Client: The target is a Peptidase S74 domain-containing protein from Actinomycetes.

Target sequence: MAVRWPLGLRARARRRPVNGHDVLAKVVALPVSTWRYRNDGDHVWHLGPMAQDWWAAFGLGGTDKAIHCIDANGVALVAIQALHREVESLRAELRRLRESSD

Starting minibinder: RRRRLDEDPEYAAEVGRRLTELAGPRYFQAKGIAQVNPDDDDAQAEMYANMAEFALERGLVTDPELIAAFRELIEEQERRRR

Structure prediction before any mutation:
């Protein structure tokens, strides 16, 4: 009897939902600084969070010793989308208040 | 007399600068790394050794003295892993 390959079906990659409000709150709280590597030249500065703070906030990338570009990009997109939703909510509430006679 | 990384902090800094100039952007792009933890001395030492190995494998360095220094970085990291 031949073994059937279950992965031959066009199965989607595994996905987990993202709470945009939670991610945005974590991004807002995340310390961000300039920094440089120990042996780089004095003019080589980078900007971003430290890997240990990143790991504590998001648990992404499997380690507290590095931050991966793909994860940094993904978090930024989620935070932007969540921020946009909050701006639209505030704009709607402001419009309701302006239209109120009280 | 050849300078040694573990005996000469100014030379070590110069080697690090040259390594980053030669290989840094290509290395981080190839690995997809936004940061190696700059507060973790062991992680940074491993980063520079991996970058040196990358530079040698890709032929990004031709200066024999610098090649020897990069090999020194790799050898020291291998000893630390023991």
């Amino acid at each position: 009897m031949a073994v059937r390959w279950p992965l031959g079906l066009r199965a989607r990659a595994r996905r987990r939902p993202v709470n945009g409000h939670d991610v945005l709150a974590k991004v807002v709280a995340l310390p961000v600084s300039t920094w440089r590597y120990r042996n780089d030249g004095d003019h080589v500065w980078h900007l971003g969070p430290m890997a240990q703070d990143w790991w504590a906030a998001f648990g992404l990338g499997g380690t507290d010793k590095a931050i991966h570009c793909i994860d940094a990009n993904g978090v930024a997109l989620v935070a932007i989308q969540a921020l946009h939703r909050e701006v639209e909510s505030l704009r709607a509430e402001l419009r309701r208040l302006r239209e109120s006679s009280d | 007399r050849r300078r040694r990384l573990d005996e000469d902090p100014e030379y070590a800094a110069e080697v690090g600068r040259r390594l980053t100039e030669l290989a840094g952007p290509r290395y981080f792009q190839a690995k997809g790394i936004a940061q190696v933890n700059p507060d973790d001395d062991d992680a940074q030492a491993e980063m520079y050794a991996n970058m040196a190995e990358f530079a040698l494998e890709r032929g990004l360095v031709t200066d024999p003295e610098l090649i020897a220094a990069f090999r020194e970085l790799i050898e020291e990291q291998e000893r630390r892993r023991r």

Consultant: All structures and binding outcomes here are computational predictions, best taken as plausible guesses rather than measured results.

Client: Binder T20 hydrogen-bonds to target D40, while binder A34 pairs backbones with target I67 and rests against I67 and C69. Is T20K/A34Q expected to increase affinity?

Consultant: No, essentially no change is expected, so the starting design remains the current lead. K20 forms a salt bridge with target D40 and reaches Y37, and Q34 keeps alanine's contacts. Binder M47 and Y48 lose their target contacts, which may offset any gain.

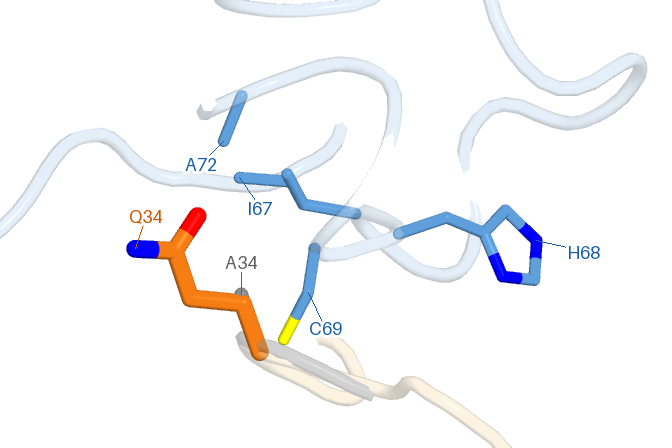
A34Q beside target I67, H68, C69 and A72, with the old side chain gray, the new one orange and target residues blue. The close-ups each come from a single predicted structure, whose polar contacts are dashed; the discussion ignores those that don't recur across predictions.

Client: If we swap in T20H/A34L at those same positions, does the binder hold on any differently?

Consultant: Yes, it is predicted to hold on far better, and this variant becomes the current lead. H20 lies against target Y37, N39 and D40, while L34 keeps the backbone pairing and alanine's neighbors. Leucine plausibly covers the nonpolar I67 and C69 more fully, though this variant cannot divide the credit.

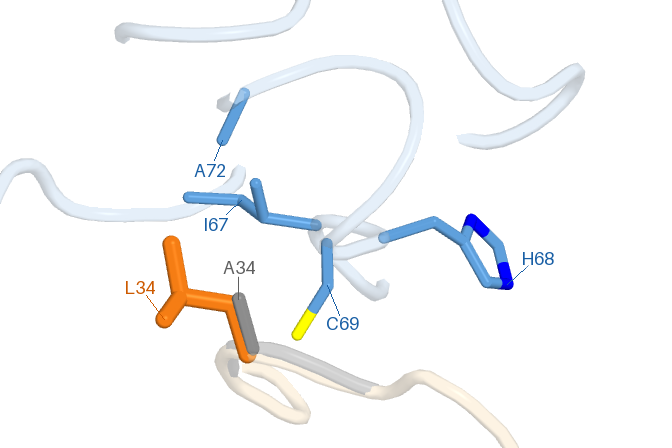
A34L with target I67, H68, C69 and A72.

Client: Binder R17 makes a backbone hydrogen bond with target N39, and binder F28 touches target Y37. What is your best estimate for R17F/F28Y?

Consultant: It weakens binding greatly, by this estimate. F17 loses that bond and sits against target D40 and G41, while Y28 still touches Y37. An oily ring beside an aspartate may be a poor match, but either mutation could be responsible.

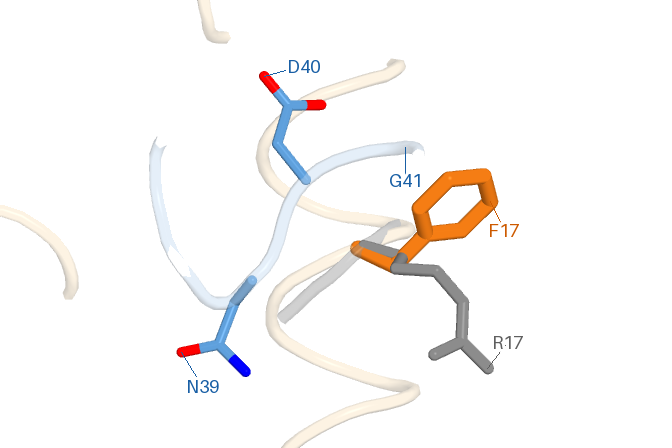
R17F with target N39, D40 and G41.

Client: Binder L34 lies against target I67 and C69. Can the L34Q variant out-bind the current lead?

Consultant: No, it is predicted to fall short. Q34 keeps the same neighbors and backbone pairing, so the difference probably lies in putting a polar amide on a nonpolar patch. This suggests leucine contributes to the earlier gain.

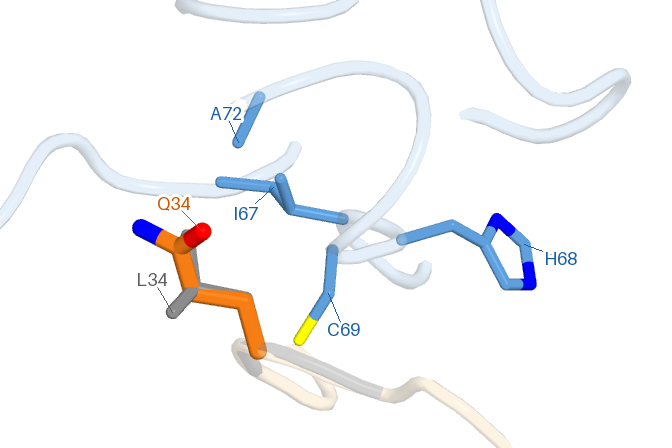
L34Q with target I67, H68, C69 and A72.

Client: Does F28L, replacing the binder ring that touches target Y37, weaken the interaction?

Consultant: No, the modelled interaction is essentially unaffected, and the current lead stands. L28 still touches Y37, so a ring seems unnecessary here. Hydrogen bonds appear from binder N37 to target D64's backbone and from binder D39 to target Q52, without evident benefit.

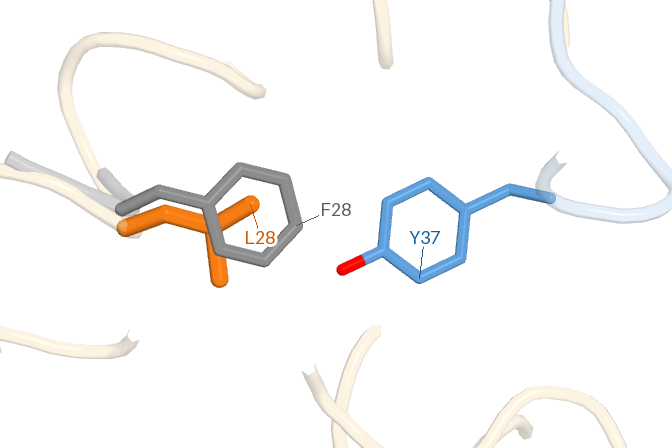
F28L beside target Y37.

Client: Binder L34 covers target I67 and C69, and binder A43 touches target K65. Is it true that L34F/A43D would leave binding unaffected?

Consultant: No, predicted binding drops sharply. F34 additionally reaches target G48, P49 and A72, and D43 forms a salt bridge with K65. However, binder N37 loses its close fit against target A51 and K65, and binder H20 leaves target N39. Either larger side chain might be pushing its surroundings out of place.

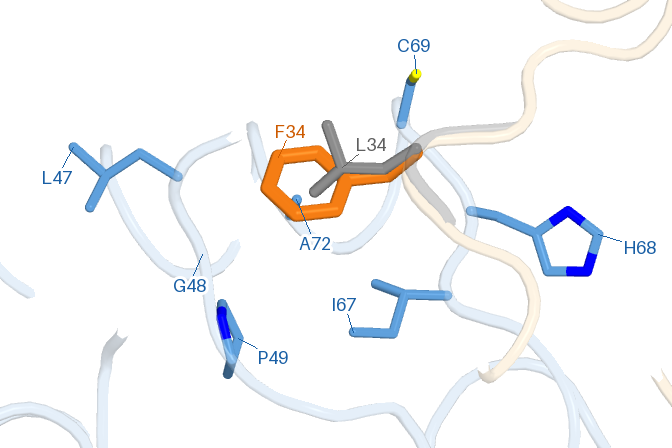
L34F amid target L47, G48, P49, I67, H68, C69 and A72.

Client: Next to L34, binder Q35 touches target W35 and M50, hydrogen-bonds to the backbones of P49 and A51, and pairs with I67. Is L34F/Q35Y expected to increase affinity?

Consultant: No, a large decrease is expected, and the model cannot place the binder reliably. Tyrosine probably cannot reproduce glutamine's hydrogen bonds, and adjacent rings may crowd the strand, though their effects are not separated.

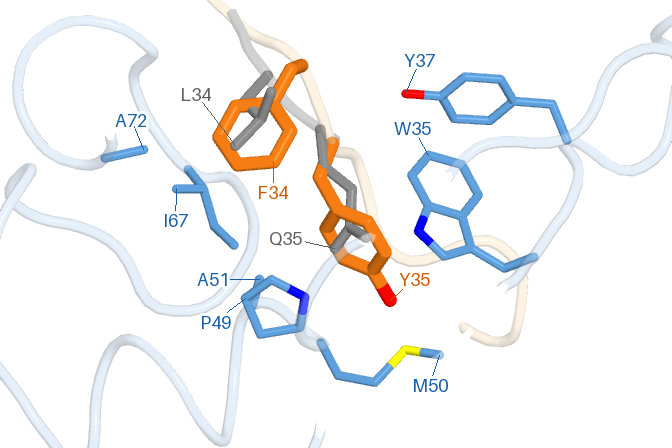
Q35Y and L34F with target W35, Y37, P49, M50, A51, I67 and A72.

Client: Binder M47, in the second helix, rests on target Y37. With M47E, does the binder hold on any differently?

Consultant: Yes, it is predicted to lose much of its hold, with no dependable bound arrangement. Methionine's flexible, nonpolar side chain suits an aromatic ring, whereas partly burying a carboxylate there is probably costly.

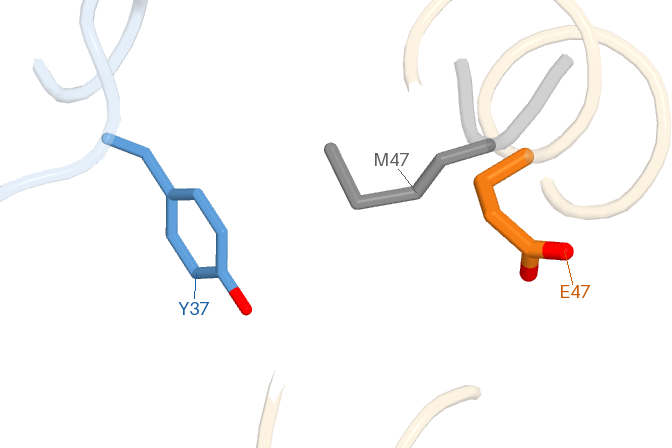
M47E beside target Y37.

Client: Binder F28 touches target Y37, and binder I33, in the loop before the strand, only grazes target I67, H68 and C69. Would you estimate that F28L/I33P strengthens, weakens or preserves binding?

Consultant: It weakens it greatly, by this estimate, and the binder's position becomes uncertain. Since F28L alone is neutral, proline is the likely cause. It may distort the backbone between binder G32 and L34, which both hydrogen-bond to the target's backbone.

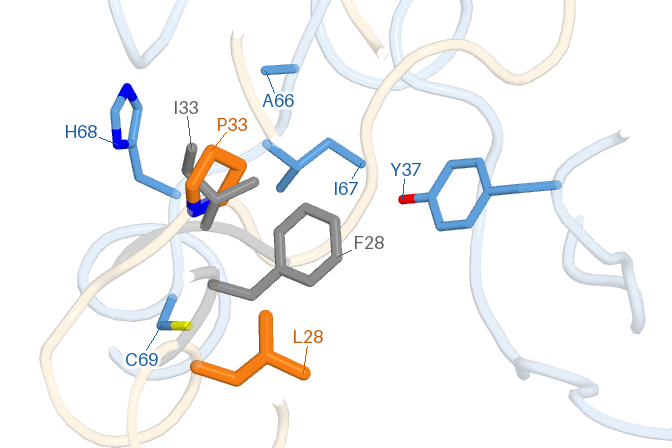
I33P and F28L with target Y37, A66, I67, H68 and C69.

Client: Binder A13, in the first helix, just brushes target N39, while binder F28 contacts target Y37. Can A13R/F28L out-bind the current lead?

Consultant: Yes, it is predicted to, and both mutations carry forward. R13 still only brushes N39, and L28 keeps Y37. The hydrogen bonds seen with F28L alone return, and binder D40 comes close to the like-charged target D64. F28L's neutrality points to arginine or the combination, but the contacts do not explain the gain.

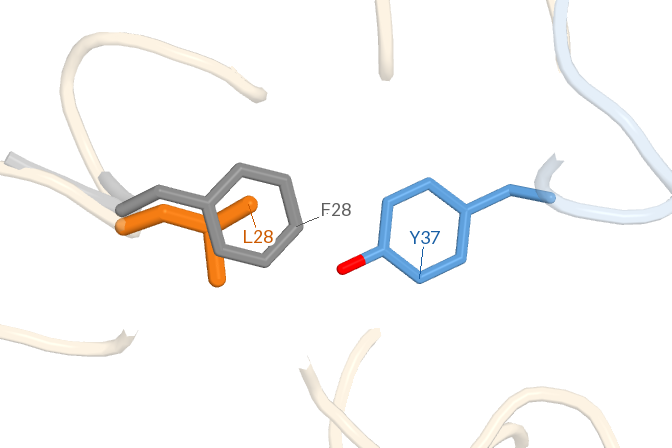
F28L next to target Y37.

Client: Binder D41 forms a salt bridge with target R38, and binder Y48 lies against target N39. Does D41E/Y48F weaken the interaction?

Consultant: Yes, the modelled interaction is much weaker. E41 makes no lasting target contact, and F48 only skims R38 and N39. The salt bridge may depend on aspartate's shorter reach, and tyrosine's hydroxyl may suit the polar loop, but either loss could dominate.

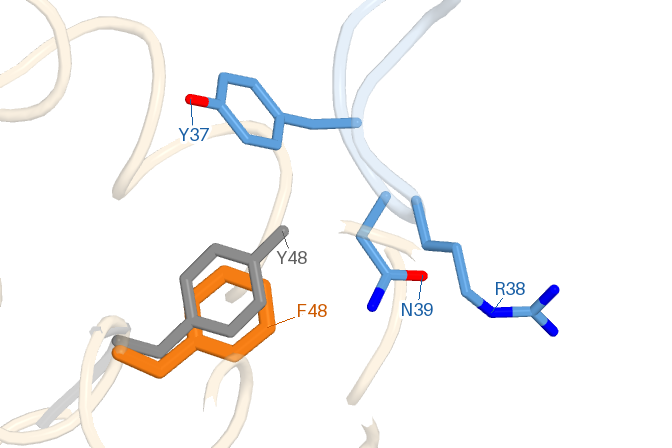
Y48F with target Y37, R38 and N39.

Client: Binder D40 forms a salt bridge with target K65 while sitting near target D64, and binder Y48 contacts target N39. Would D40N/Y48E leave binding unaffected?

Consultant: No, predicted binding falls steeply. N40 sheds the repulsion from D64 but also the salt bridge, while E48 touches and hydrogen-bonds to N39. Losing the charge pair, the aromatic ring or both apparently outweighs those benefits.

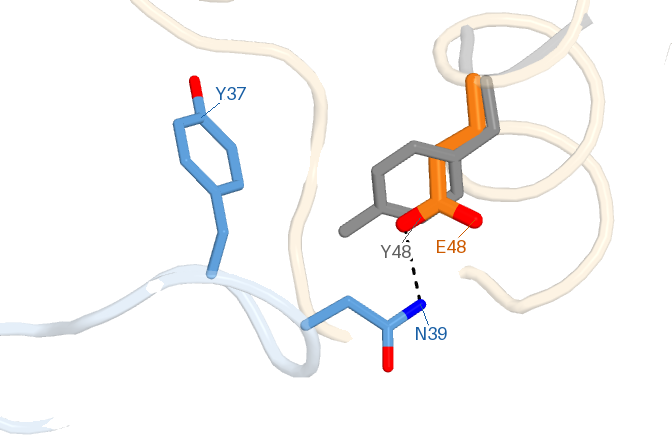
Y48E with target Y37 and N39.

Client: Binder A12, in the first helix, has no consistent contact with the target. Is A12R expected to increase affinity?

Consultant: Yes, an increase is expected, making this variant the current lead. R12 has no consistent contact either, although binder P38 now touches target Y37. The effect may be indirect, through the helix or overall charge; the contacts do not settle it.

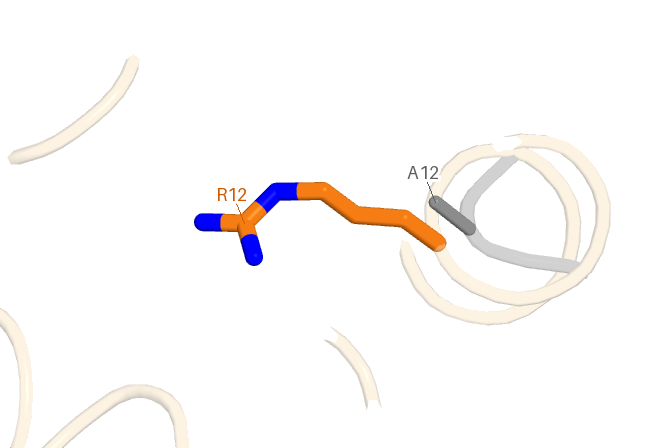
A12R, with no target residue close enough to be drawn.

Client: Binder H20 sits against target Y37, N39 and D40, and binder D41 pairs with target R38. If we swap in H20E/D41H, does the hold change?

Consultant: Yes, the predicted hold is far weaker, with no trustworthy placement. Glutamate would put negative charge beside target D40, and histidine would give up the salt bridge to R38. Either could account for it.

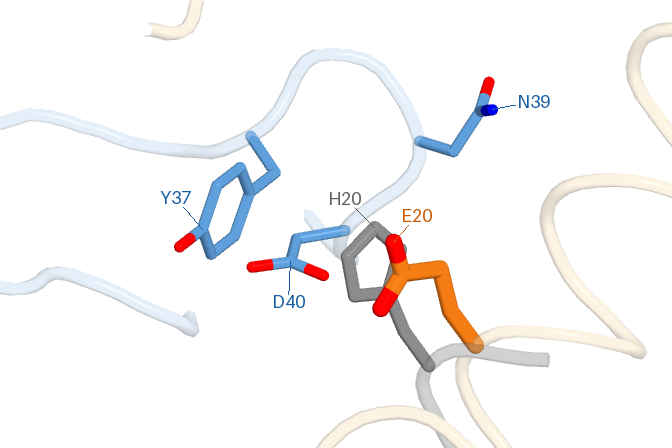
H20E with target Y37, N39 and D40.

Client: Binder R13 grazes target N39, while binder Q35 nestles among target W35, M50 and I67 and bonds to the backbones of P49 and A51. What is your estimate for R13L/Q35E?

Consultant: Binding weakens greatly, by this estimate, and no reliable complex emerges. Glutamate has glutamine's shape, but its charged side chain cannot donate hydrogen bonds and is probably costly to bury. Removing R13 may also contribute.

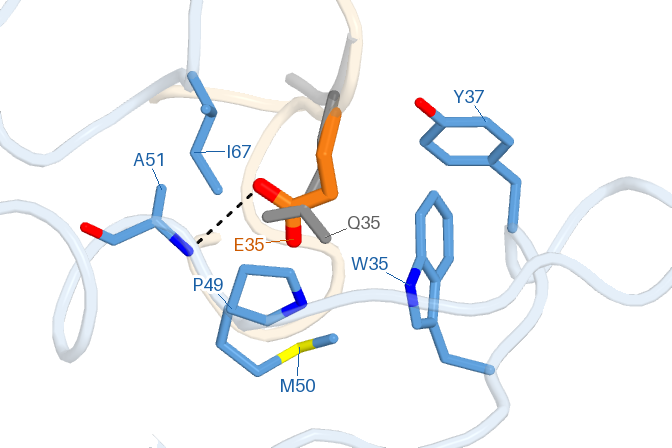
Q35E with target W35, Y37, P49, M50, A51 and I67.

Client: Binder A43 touches target K65. Can the A43Y variant out-bind the current lead?

Consultant: No, it is predicted to fall far short, leaving the binder's placement unresolved. There is probably little room beside K65, which would also fit the poor result for the variant containing A43D.

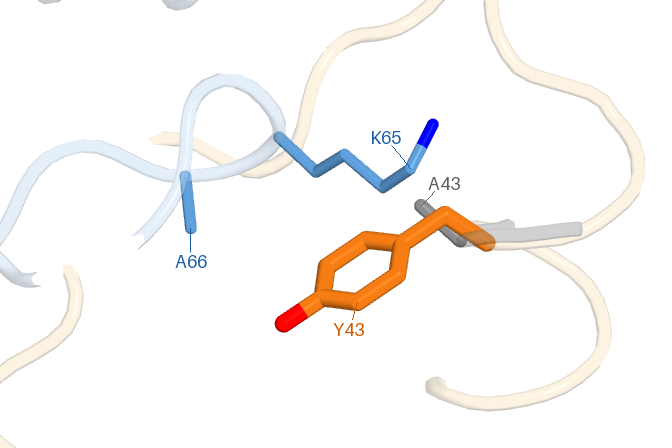
A43Y with target K65 and A66.

Client: Binder I33 skims target A66 through C69, and binder Q35 has its contacts with target W35, P49, M50, A51 and I67. Does I33V/Q35V weaken the interaction?

Consultant: Yes, it is predicted to weaken it severely, and the model finds no convincing complex. Valine at 35 is short and lacks the hydrogen-bonding amide, making it the likelier cause, although I33V is not tested alone.

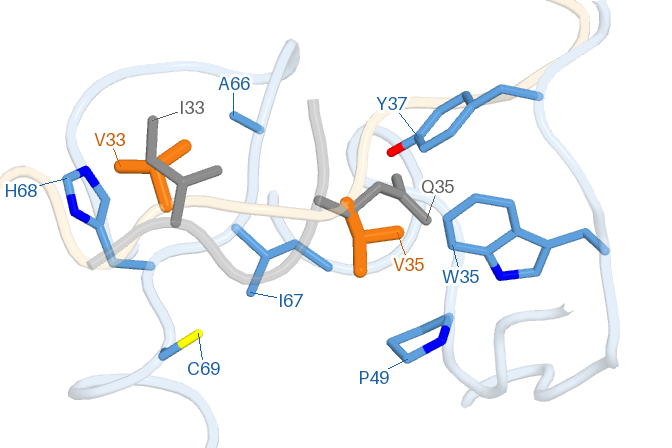
Q35V and I33V with target W35, Y37, P49, A66, I67, H68 and C69.

Client: Which design comes out best overall?

Consultant: The one carrying A12R/A13R/T20H/F28L/A34L. It is predicted to bind far better than the start, with a confidently modelled interface.

Final sequence: RRRRLDEDPEYRREVGRRLHELAGPRYLQAKGILQVNPDDDDAQAEMYANMAEFALERGLVTDPELIAAFRELIEEQERRRR

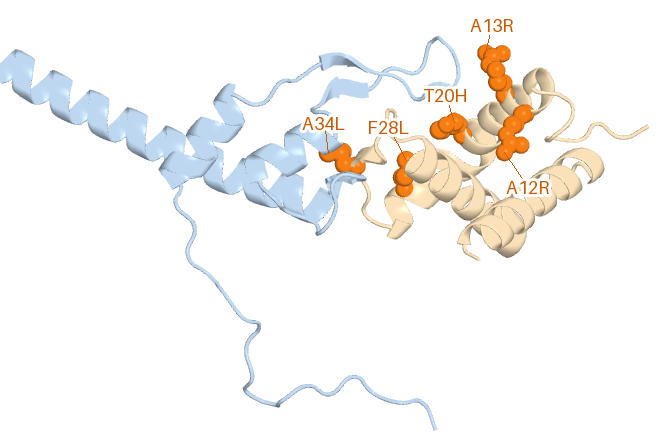
The final complex, with the target pale blue, the binder pale orange and side chains that differ from the start as orange spheres.

Client: So what does this target want from a binder?

Consultant: The predictions favor a short strand and flanking loops that pair backbones with target K65, I67 and C69. Binder position 34 suits a medium nonpolar side chain, with leucine preferred to glutamine. At binder 35, they favor glutamine, whose amide can bond to the target's backbone among nonpolar neighbors. Every variant replacing it fares much worse, though each carries another mutation. Binder N37 and P38 extend this contact toward target Q52 and W35.

Around target Y37 through D40, the predictions favor binder H20, M47 and Y48, while leucine or phenylalanine serves at 28. They favor keeping binder D40 and D41 opposite target K65 and R38, and a small residue at binder 43. Arginines at binder 12 and 13 appear helpful, for unclear reasons.

They disfavor negative charge at binder 47, bulk at 43 and probably proline at 33. On evidence from paired mutations only, they also disfavor acids at 20 and 35 and phenylalanine at 17 and 34. A new salt bridge alone is no assurance of better predicted binding, particularly when existing contacts are lost.